Engineer: This site on the methionine sulfoxide reductase MsrB mixes aromatic rings, charged side chains and exposed loop backbone. How does a nanobody cover the greasy parts while satisfying the polar ones? Both chains are numbered sequentially, without an antibody numbering scheme.

The target is: MTKVKINQDLLKKLSKEQIDVCFYKGTEAPFTGKYLDNKEKGMYHCAVCGNPLFSSDTKFESGTGWPSFYDVVTKGNVKLLEDVGYGMHRTEVLCSNCEAHLGHVFNDGPIDKTGLRYCINSLALNFKKA

The starting nanobody is: QVQLQESGGGLVQAGGSLRLSCKASGIIFSILYMTWYRQAPGKERELVALITPEGDTRTVDSVKGRFTISRDNVQNTVYLEMNNLKPEDTAVYYCNAVDARLPKGYWGQGTQVTVSS

The two are predicted to dock like this:
Amino acid sequence: MTKVKINQDLLKKLSKEQIDVCFYKGTEAPFTGKYLDNKEKGMYHCAVCGNPLFSSDTKFESGTGWPSFYDVVTKGNVKLLEDVGYGMHRTEVLCSNCEAHLGHVFNDGPIDKTGLRYCINSLALNFKKA
Amino acid sequence: QVQLQESGGGLVQAGGSLRLSCKASGIIFSILYMTWYRQAPGKERELVALITPEGDTRTVDSVKGRFTISRDNVQNTVYLEMNNLKPEDTAVYYCNAVDARLPKGYWGQGTQVTVSS
Repeated sequence: MTKVKINQDLLKKLSKEQIDVCFYKGTEAPFTGKYLDNKEKGMYHCAVCGNPLFSSDTKFESGTGWPSFYDVVTKGNVKLLEDVGYGMHRTEVLCSNCEAHLGHVFNDGPIDKTGLRYCINSLALNFKKA
Repeated sequence: QVQLQESGGGLVQAGGSLRLSCKASGIIFSILYMTWYRQAPGKERELVALITPEGDTRTVDSVKGRFTISRDNVQNTVYLEMNNLKPEDTAVYYCNAVDARLPKGYWGQGTQVTVSS
């Protein structure tokens, strides 16, 4: 599987806040994200490489202050890794193409769907309207 | 165990006022982002008001000037003061808490507010 390496040209395209989230595993403050309240139909792509990640059809209100999705568009488009930061065990979600940090996935999502909650930073996403 | 318990709902005439309360237990309250959501019959749950750990507030346009969120970190309680109530404010109101460090959100059980014309 071919991976996109971080280089100086990619860094010039991203804001400092996007770099902090995508490459240094920062988390945007809750209730501040550009896409939190976005209700438009479309596709959320990786902000770094453009990989399609989440559909508006799977977006839901979780009450957490971050964009939340109950499924990915294609399971192979994300990579899941154990994250033991801050004295916790969480499952990190990465873009499978460029390994940008997207957020985390939890098992407290809608039971009538997948039961999963992908808790994703707006700064890691670029929305394209349908 | 984290618990959020709403109270203060009820039936009120249009133009009236109510004060909702939400008491938190089992969690460090002072670091939480506290919010009120509401869900009217047949509609999606929507954010109404937010107060940050620092005390900064935000309300949605539909209730701006009528609803005020506040918090009491000694009593571990968040409030929603609702004035000039309208029939379209009828909904179940939910308290929500977010610990941004985890990140994790918690929901209360909800309290019914009914505004008659």

Analyst: In the starting model, the binder's Tyr33, Thr35, Leu50 and Val98 gather around the target's Phe31, while CDR3 and framework residues meet the target loop running from Glu61 to Trp66. Every structure and binding effect here comes from computation, not experiment. Each mutant is compared with the parent, meaning the best design so far.

Engineer: What is the expected outcome of mutating the binder's glycine 105 to alanine?

Analyst: Probably improved binding. Gly105, in CDR3, only grazes the target's Gly63 and Thr64, whereas alanine rests against both. Its methyl group plausibly fills a small gap and may also steady the binder's loop. This mutant becomes the parent.

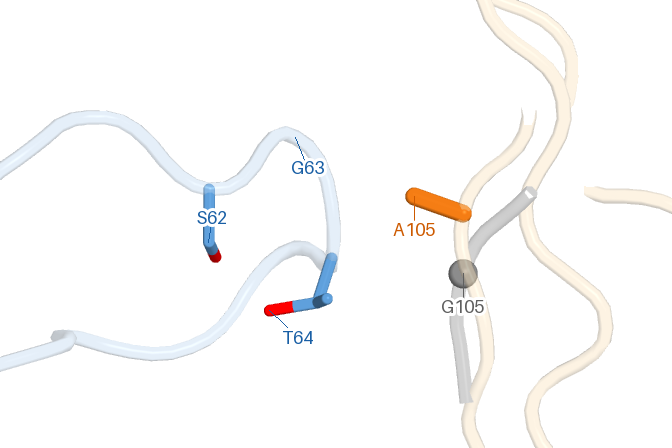
Glycine 105 to alanine beside Ser62, Gly63 and Thr64, with the old side chain gray, the new one orange and target residues blue. Throughout, dashed lines are the polar contacts of just the one model drawn; a bond that most other predictions lack is treated as absent in the text.

Engineer: How does alanine 100 to leucine affect the bound state?

Analyst: It is predicted to be greatly destabilised. Ala100, also in CDR3, lies against the target's Pro30. The leucine mutant has no reliable placement on the target, so crowding by the larger side chain is only a guess. Alanine stays.

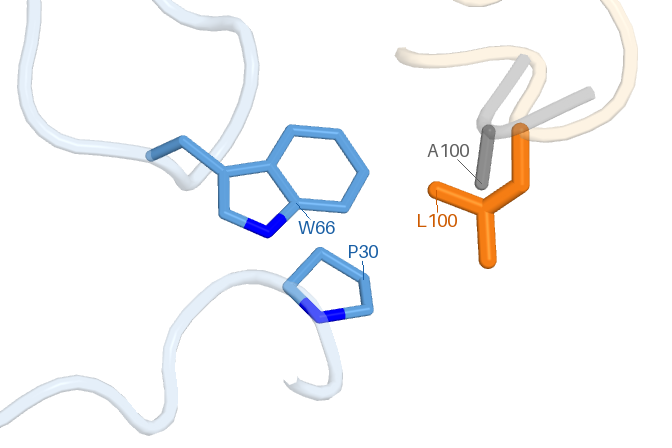
Alanine 100 to leucine, with the target's Pro30 and Trp66.

Engineer: Suppose alanine 100 goes to glutamate. What happens to binding?

Analyst: Predicted binding decreases. Again the binding geometry is uncertain. Glutamate adds both length and charge where a methyl group meets the target's nonpolar Pro30 ring, and either could be costly. The parent is unchanged.

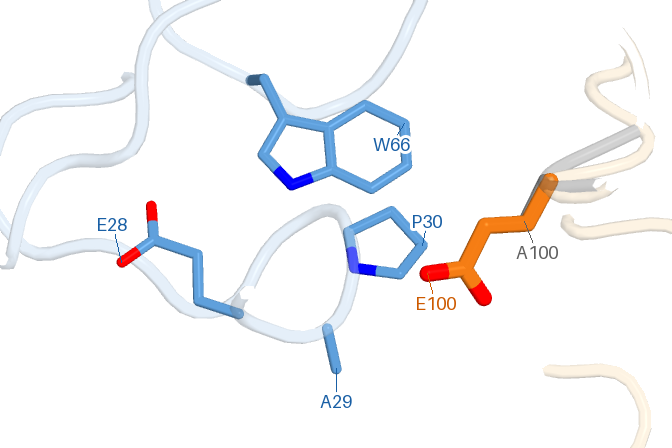
Alanine 100 to glutamate, overlaid on the parent's pose, with the target's Glu28, Ala29, Pro30 and Trp66.

Engineer: Tell me plainly whether threonine 35 to aspartate helps or harms.

Analyst: It harms predicted binding severely. Thr35, in CDR1, touches the target's Phe31. The mutant cannot be positioned with confidence, but a carboxylate beside that ring would probably shed water with little compensation. Threonine is kept.

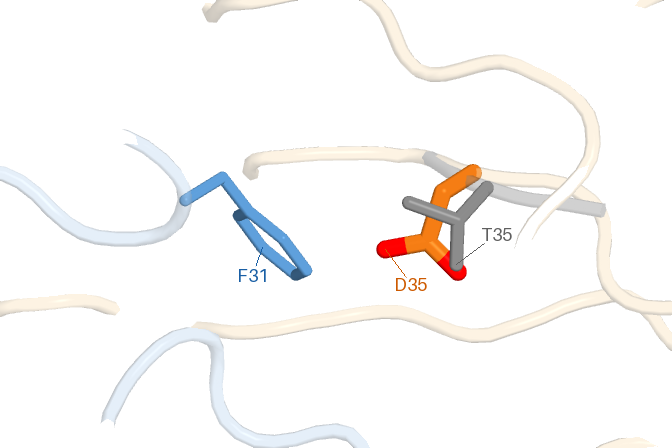
Threonine 35 to aspartate, with the target's Phe31.

Engineer: Does binding get worse or better with leucine 50 to phenylalanine?

Analyst: Much worse, the prediction says. Leu50, in CDR2, also lies against the target's Phe31. No dependable arrangement emerges for the mutant, though a rigid ring may fit this spot less well than leucine does. Leucine remains.

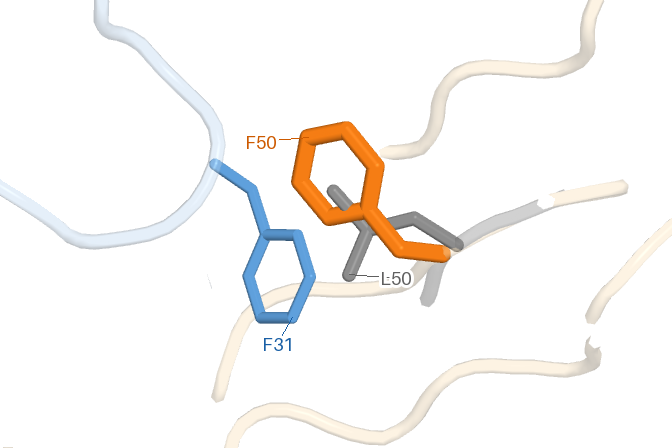
Leucine 50 to phenylalanine, with the target's Phe31.

Engineer: What outcome is expected for arginine 58 to phenylalanine?

Analyst: Probably greatly diminished binding. Arg58, in CDR2, hydrogen-bonds to the backbone of the target's Phe31. A phenyl ring cannot supply that bond, which may explain the loss, although the mutant's pose is unresolved. Arginine stays.

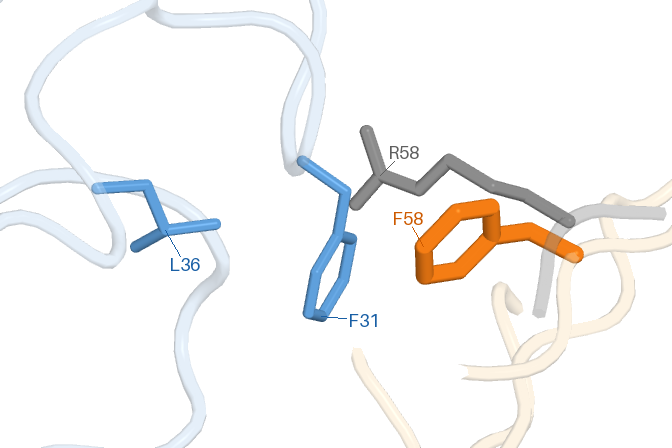
Arginine 58 to phenylalanine, with the target's Phe31 and Leu36.

Engineer: How would you characterise the bound state after valine 98 to tyrosine?

Analyst: It is strongly destabilised in the prediction. Val98, in CDR3, sits against both Phe31 and Thr64 of the target. Tyrosine may be too large for the space between them, but there is no trustworthy model of this complex to confirm it. Valine is retained.

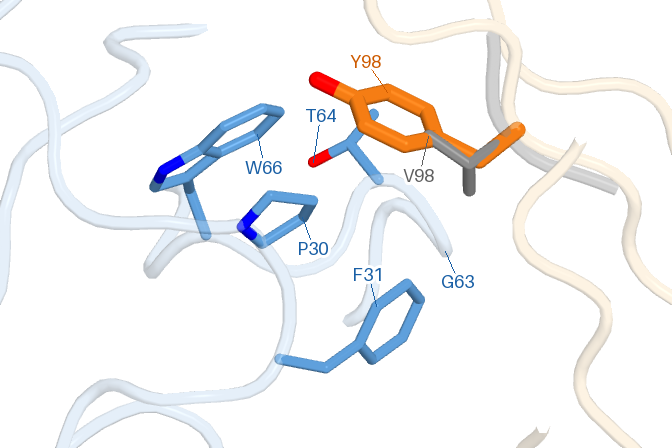
Valine 98 to tyrosine, overlaid on the parent's pose, with the target's Pro30, Phe31, Gly63, Thr64 and Trp66.

Engineer: If proline 103 becomes glutamine, what happens to binding?

Analyst: Predicted binding increases greatly. Pro103, in CDR3, contacts the target's Trp66 and Phe106. Glutamine keeps those contacts, reaches the target's Cys119, and hydrogen-bonds to its Arg90 and His104. The backbone of Gln103 also bonds to the target's Arg117, and the binder's framework Tyr37 settles against the target's Gly63.

The likely advantage is reach combined with polarity. Glutamine's methylenes can lie along aromatic rings while its amide finds polar partners, which proline's side chain cannot do. This mutant, carrying Ala105 and Gln103, is the new parent.

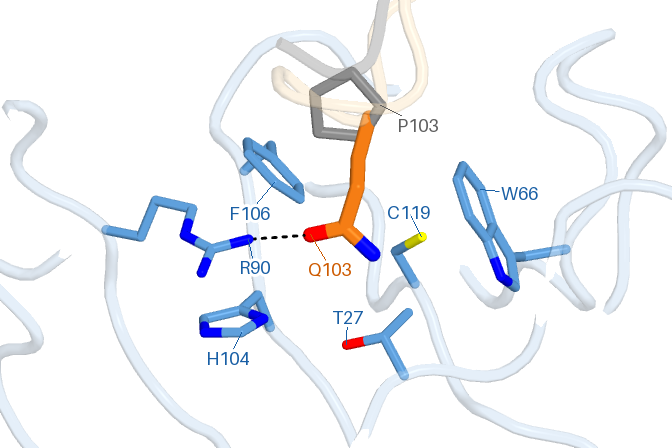
Proline 103 to glutamine, with the target's Thr27, Trp66, Arg90, His104, Phe106 and Cys119.

Engineer: On that parent, does alanine 100 to isoleucine help or harm?

Analyst: It harms, by prediction. Isoleucine preserves the contact with the target's Pro30 and adds one with its Trp66, so the contacts alone do not explain the decline. Together with leucine and glutamate, it suggests that longer side chains fit poorly here. Alanine stays.

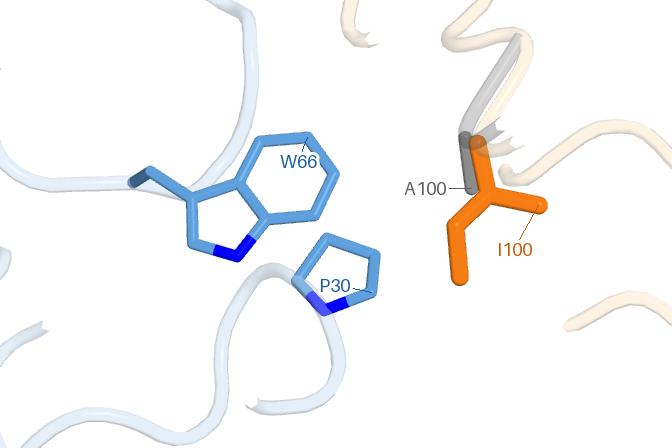
Alanine 100 to isoleucine, with the target's Pro30 and Trp66.

Engineer: Is binding worse or better with alanine 100 to proline?

Analyst: Most likely neither, as computed. Proline still meets the target's Pro30, although the binder's Asn96 loses its packing against the target's Gly63. A compact side chain seems acceptable at this position, but with no gain the parent stands.

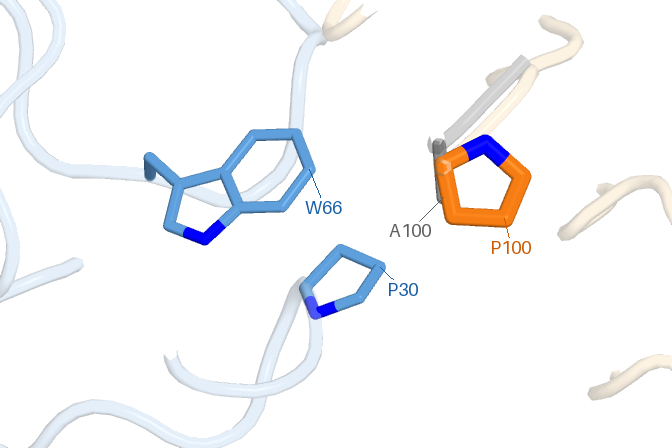
Alanine 100 to proline, with the target's Pro30 and Trp66.

Engineer: What should we expect from tyrosine 33 to phenylalanine?

Analyst: Probably unchanged binding. At this CDR1 position, either ring lies against the target's Pro30 and Phe31, so the hydroxyl appears to contribute little. The parent keeps tyrosine.

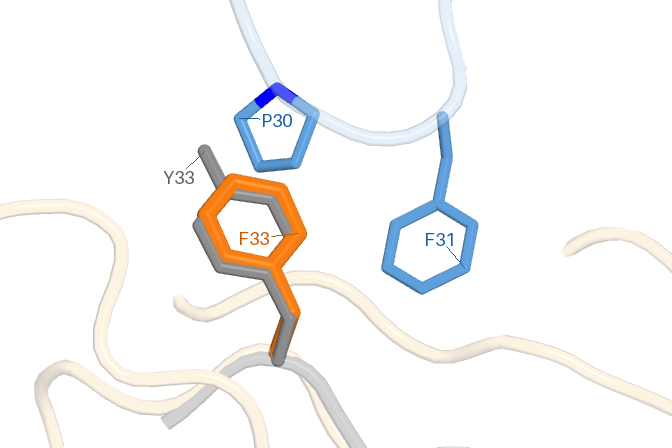
Tyrosine 33 to phenylalanine, with the target's Pro30 and Phe31.

Engineer: What does tyrosine 33 to glycine do to the bound state?

Analyst: The modelled bound state is greatly destabilised. Glycine holds neither Pro30 nor Phe31 of the target. The binder's Thr35 also loses the target's Phe31, and its Tyr37 loses the target's Gly63. A new contact from the binder's Leu47 to that phenylalanine does not compensate. The ring seems to help seat the wider interface, and it stays.

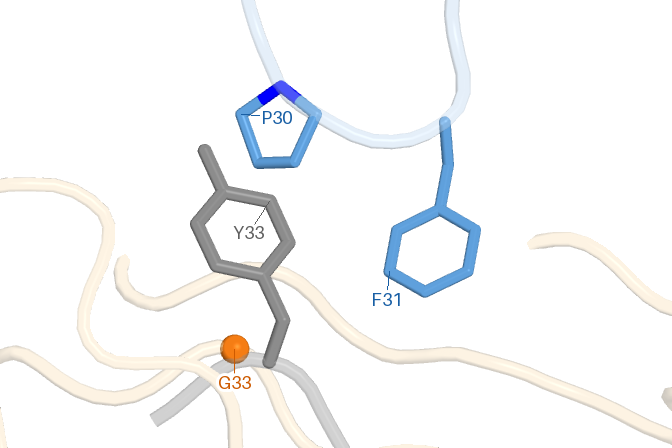
Tyrosine 33 to glycine, with the target's Pro30 and Phe31.

Engineer: Say leucine 50 goes to phenylalanine on the parent that has Gln103. What happens?

Analyst: Predicted binding decreases, though less sharply than on the earlier parent. This time the model shows Phe50 against the target's Phe31, joined by the binder's Leu47. The contacts give no clear cause, but pairing aromatic rings need not improve a fit. Leucine is kept.

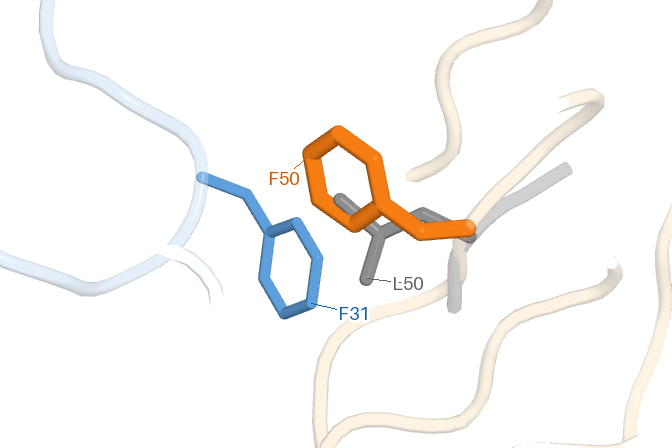
Leucine 50 to phenylalanine, with the target's Phe31.

Engineer: Plainly, does leucine 50 to threonine help or harm?

Analyst: It is predicted to harm. Threonine still touches the target's Phe31, and the binder's Leu47 again joins in. Since a larger ring and a smaller polar group both fall short, I infer that leucine's size and shape suit this spot. The parent is unchanged.

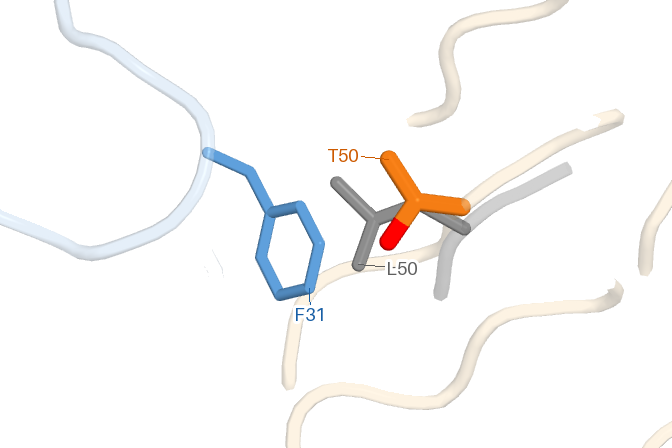
Leucine 50 to threonine, with the target's Phe31.

Engineer: Does aspartate 56 to serine make binding worse or better?

Analyst: Neither, the prediction suggests. This CDR2 position makes no lasting contact with the target as either residue, so removing its charge probably matters little. Aspartate remains.

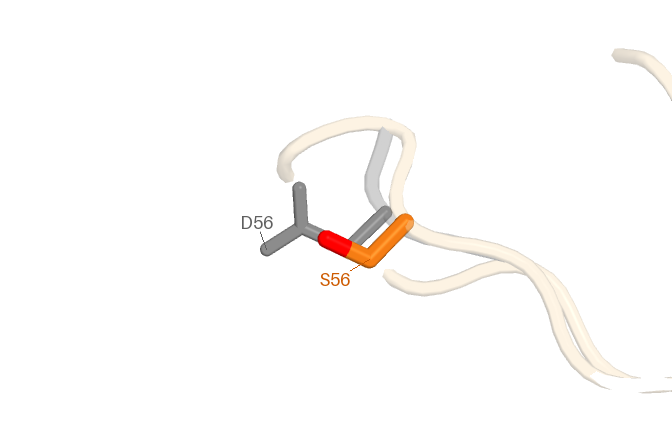
Aspartate 56 to serine, with no target residue near enough to be drawn.

Engineer: What is the expected outcome of arginine 58 to isoleucine?

Analyst: Probably diminished binding. The hydrogen bond to the backbone of the target's Phe31 disappears, and isoleucine finds no persistent contact in its place. As with phenylalanine, a nonpolar group seems a poor substitute for a long hydrogen-bond donor. Arginine stays.

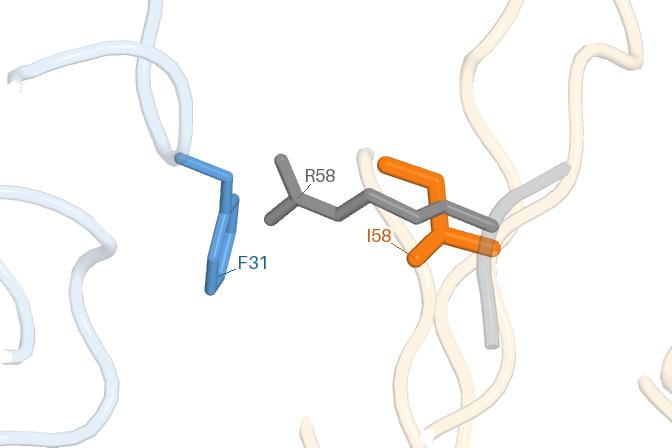
Arginine 58 to isoleucine, with the target's Phe31.

Engineer: How does the bound state respond to lysine 104 to phenylalanine?

Analyst: It is predicted to be destabilised. Lys104, in CDR3, only brushes the target's Thr64. Phenylalanine skims the target's Thr64, Asp108 and Arg117 without nestling against any. Such light contacts leave the cause unclear, though a greasy ring may suit these polar neighbours poorly. Lysine is retained.

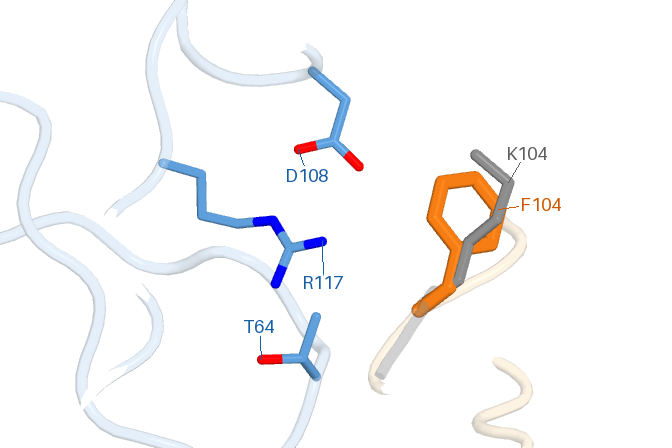
Lysine 104 to phenylalanine, with the target's Thr64, Asp108 and Arg117.

Engineer: And if tyrosine 33 becomes leucine, what happens to binding?

Analyst: Computed binding falls steeply. Leucine keeps the target's Phe31 but loses its Pro30, and the binder's Tyr37 slips from the target's Gly63. With phenylalanine tolerated and glycine not, this suggests that the position needs a broad, flat ring spanning the target's proline and phenylalanine. The parent stands.

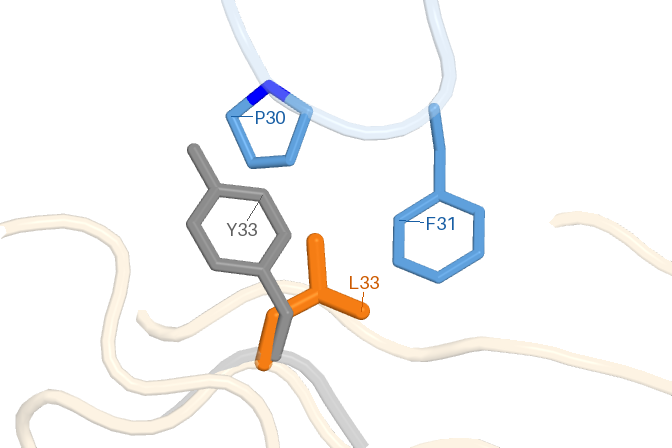
Tyrosine 33 to leucine, with the target's Pro30 and Phe31.

Engineer: Which design comes out best overall?

Analyst: The one combining glycine 105 to alanine with proline 103 to glutamine. Its predicted binding is far better than the starting design's, and its interface is modelled with confidence.

Its sequence is: QVQLQESGGGLVQAGGSLRLSCKASGIIFSILYMTWYRQAPGKERELVALITPEGDTRTVDSVKGRFTISRDNVQNTVYLEMNNLKPEDTAVYYCNAVDARLQKAYWGQGTQVTVSS

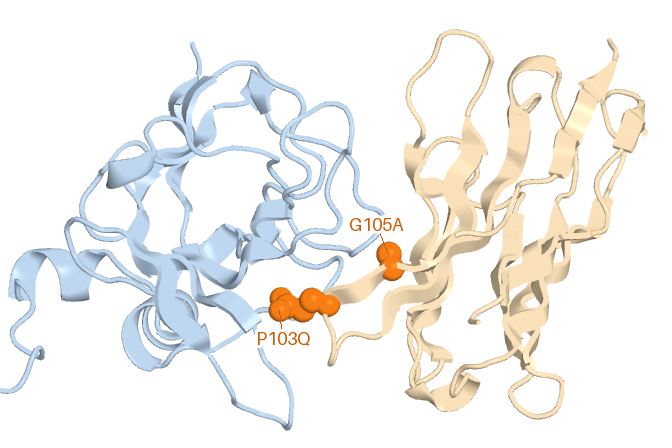
The whole final complex, with the target pale blue, the binder pale orange and the side chains that differ from the start as orange spheres.

Engineer: So what does this target want from a binder?

Analyst: Around the target's Pro30 and Phe31, the predictions favor a closely fitted, largely nonpolar surface. On the binder, that means an aromatic ring at 33, threonine at 35, leucine at 50, valine at 98 and compact alanine or proline at 100, with Arg58 bonding to the target's backbone.

They also favor glutamine at binder position 103, lying against the target's Trp66, Phe106 and Cys119 while hydrogen-bonding to its Arg90, His104 and Arg117. Alanine suits binder position 105, against the target's Gly63 and Thr64. The binder's Tyr37, Asn96 and Trp107 also meet that target loop, Asn96 through a hydrogen bond to its backbone, though alternatives there are untested.

The changes to avoid, on these predictions, are extra bulk at binder positions 50, 98 or 100, a small polar residue at 50, acidic groups at 35 or 100, loss of the ring at 33, and nonpolar replacements for Arg58 or Lys104.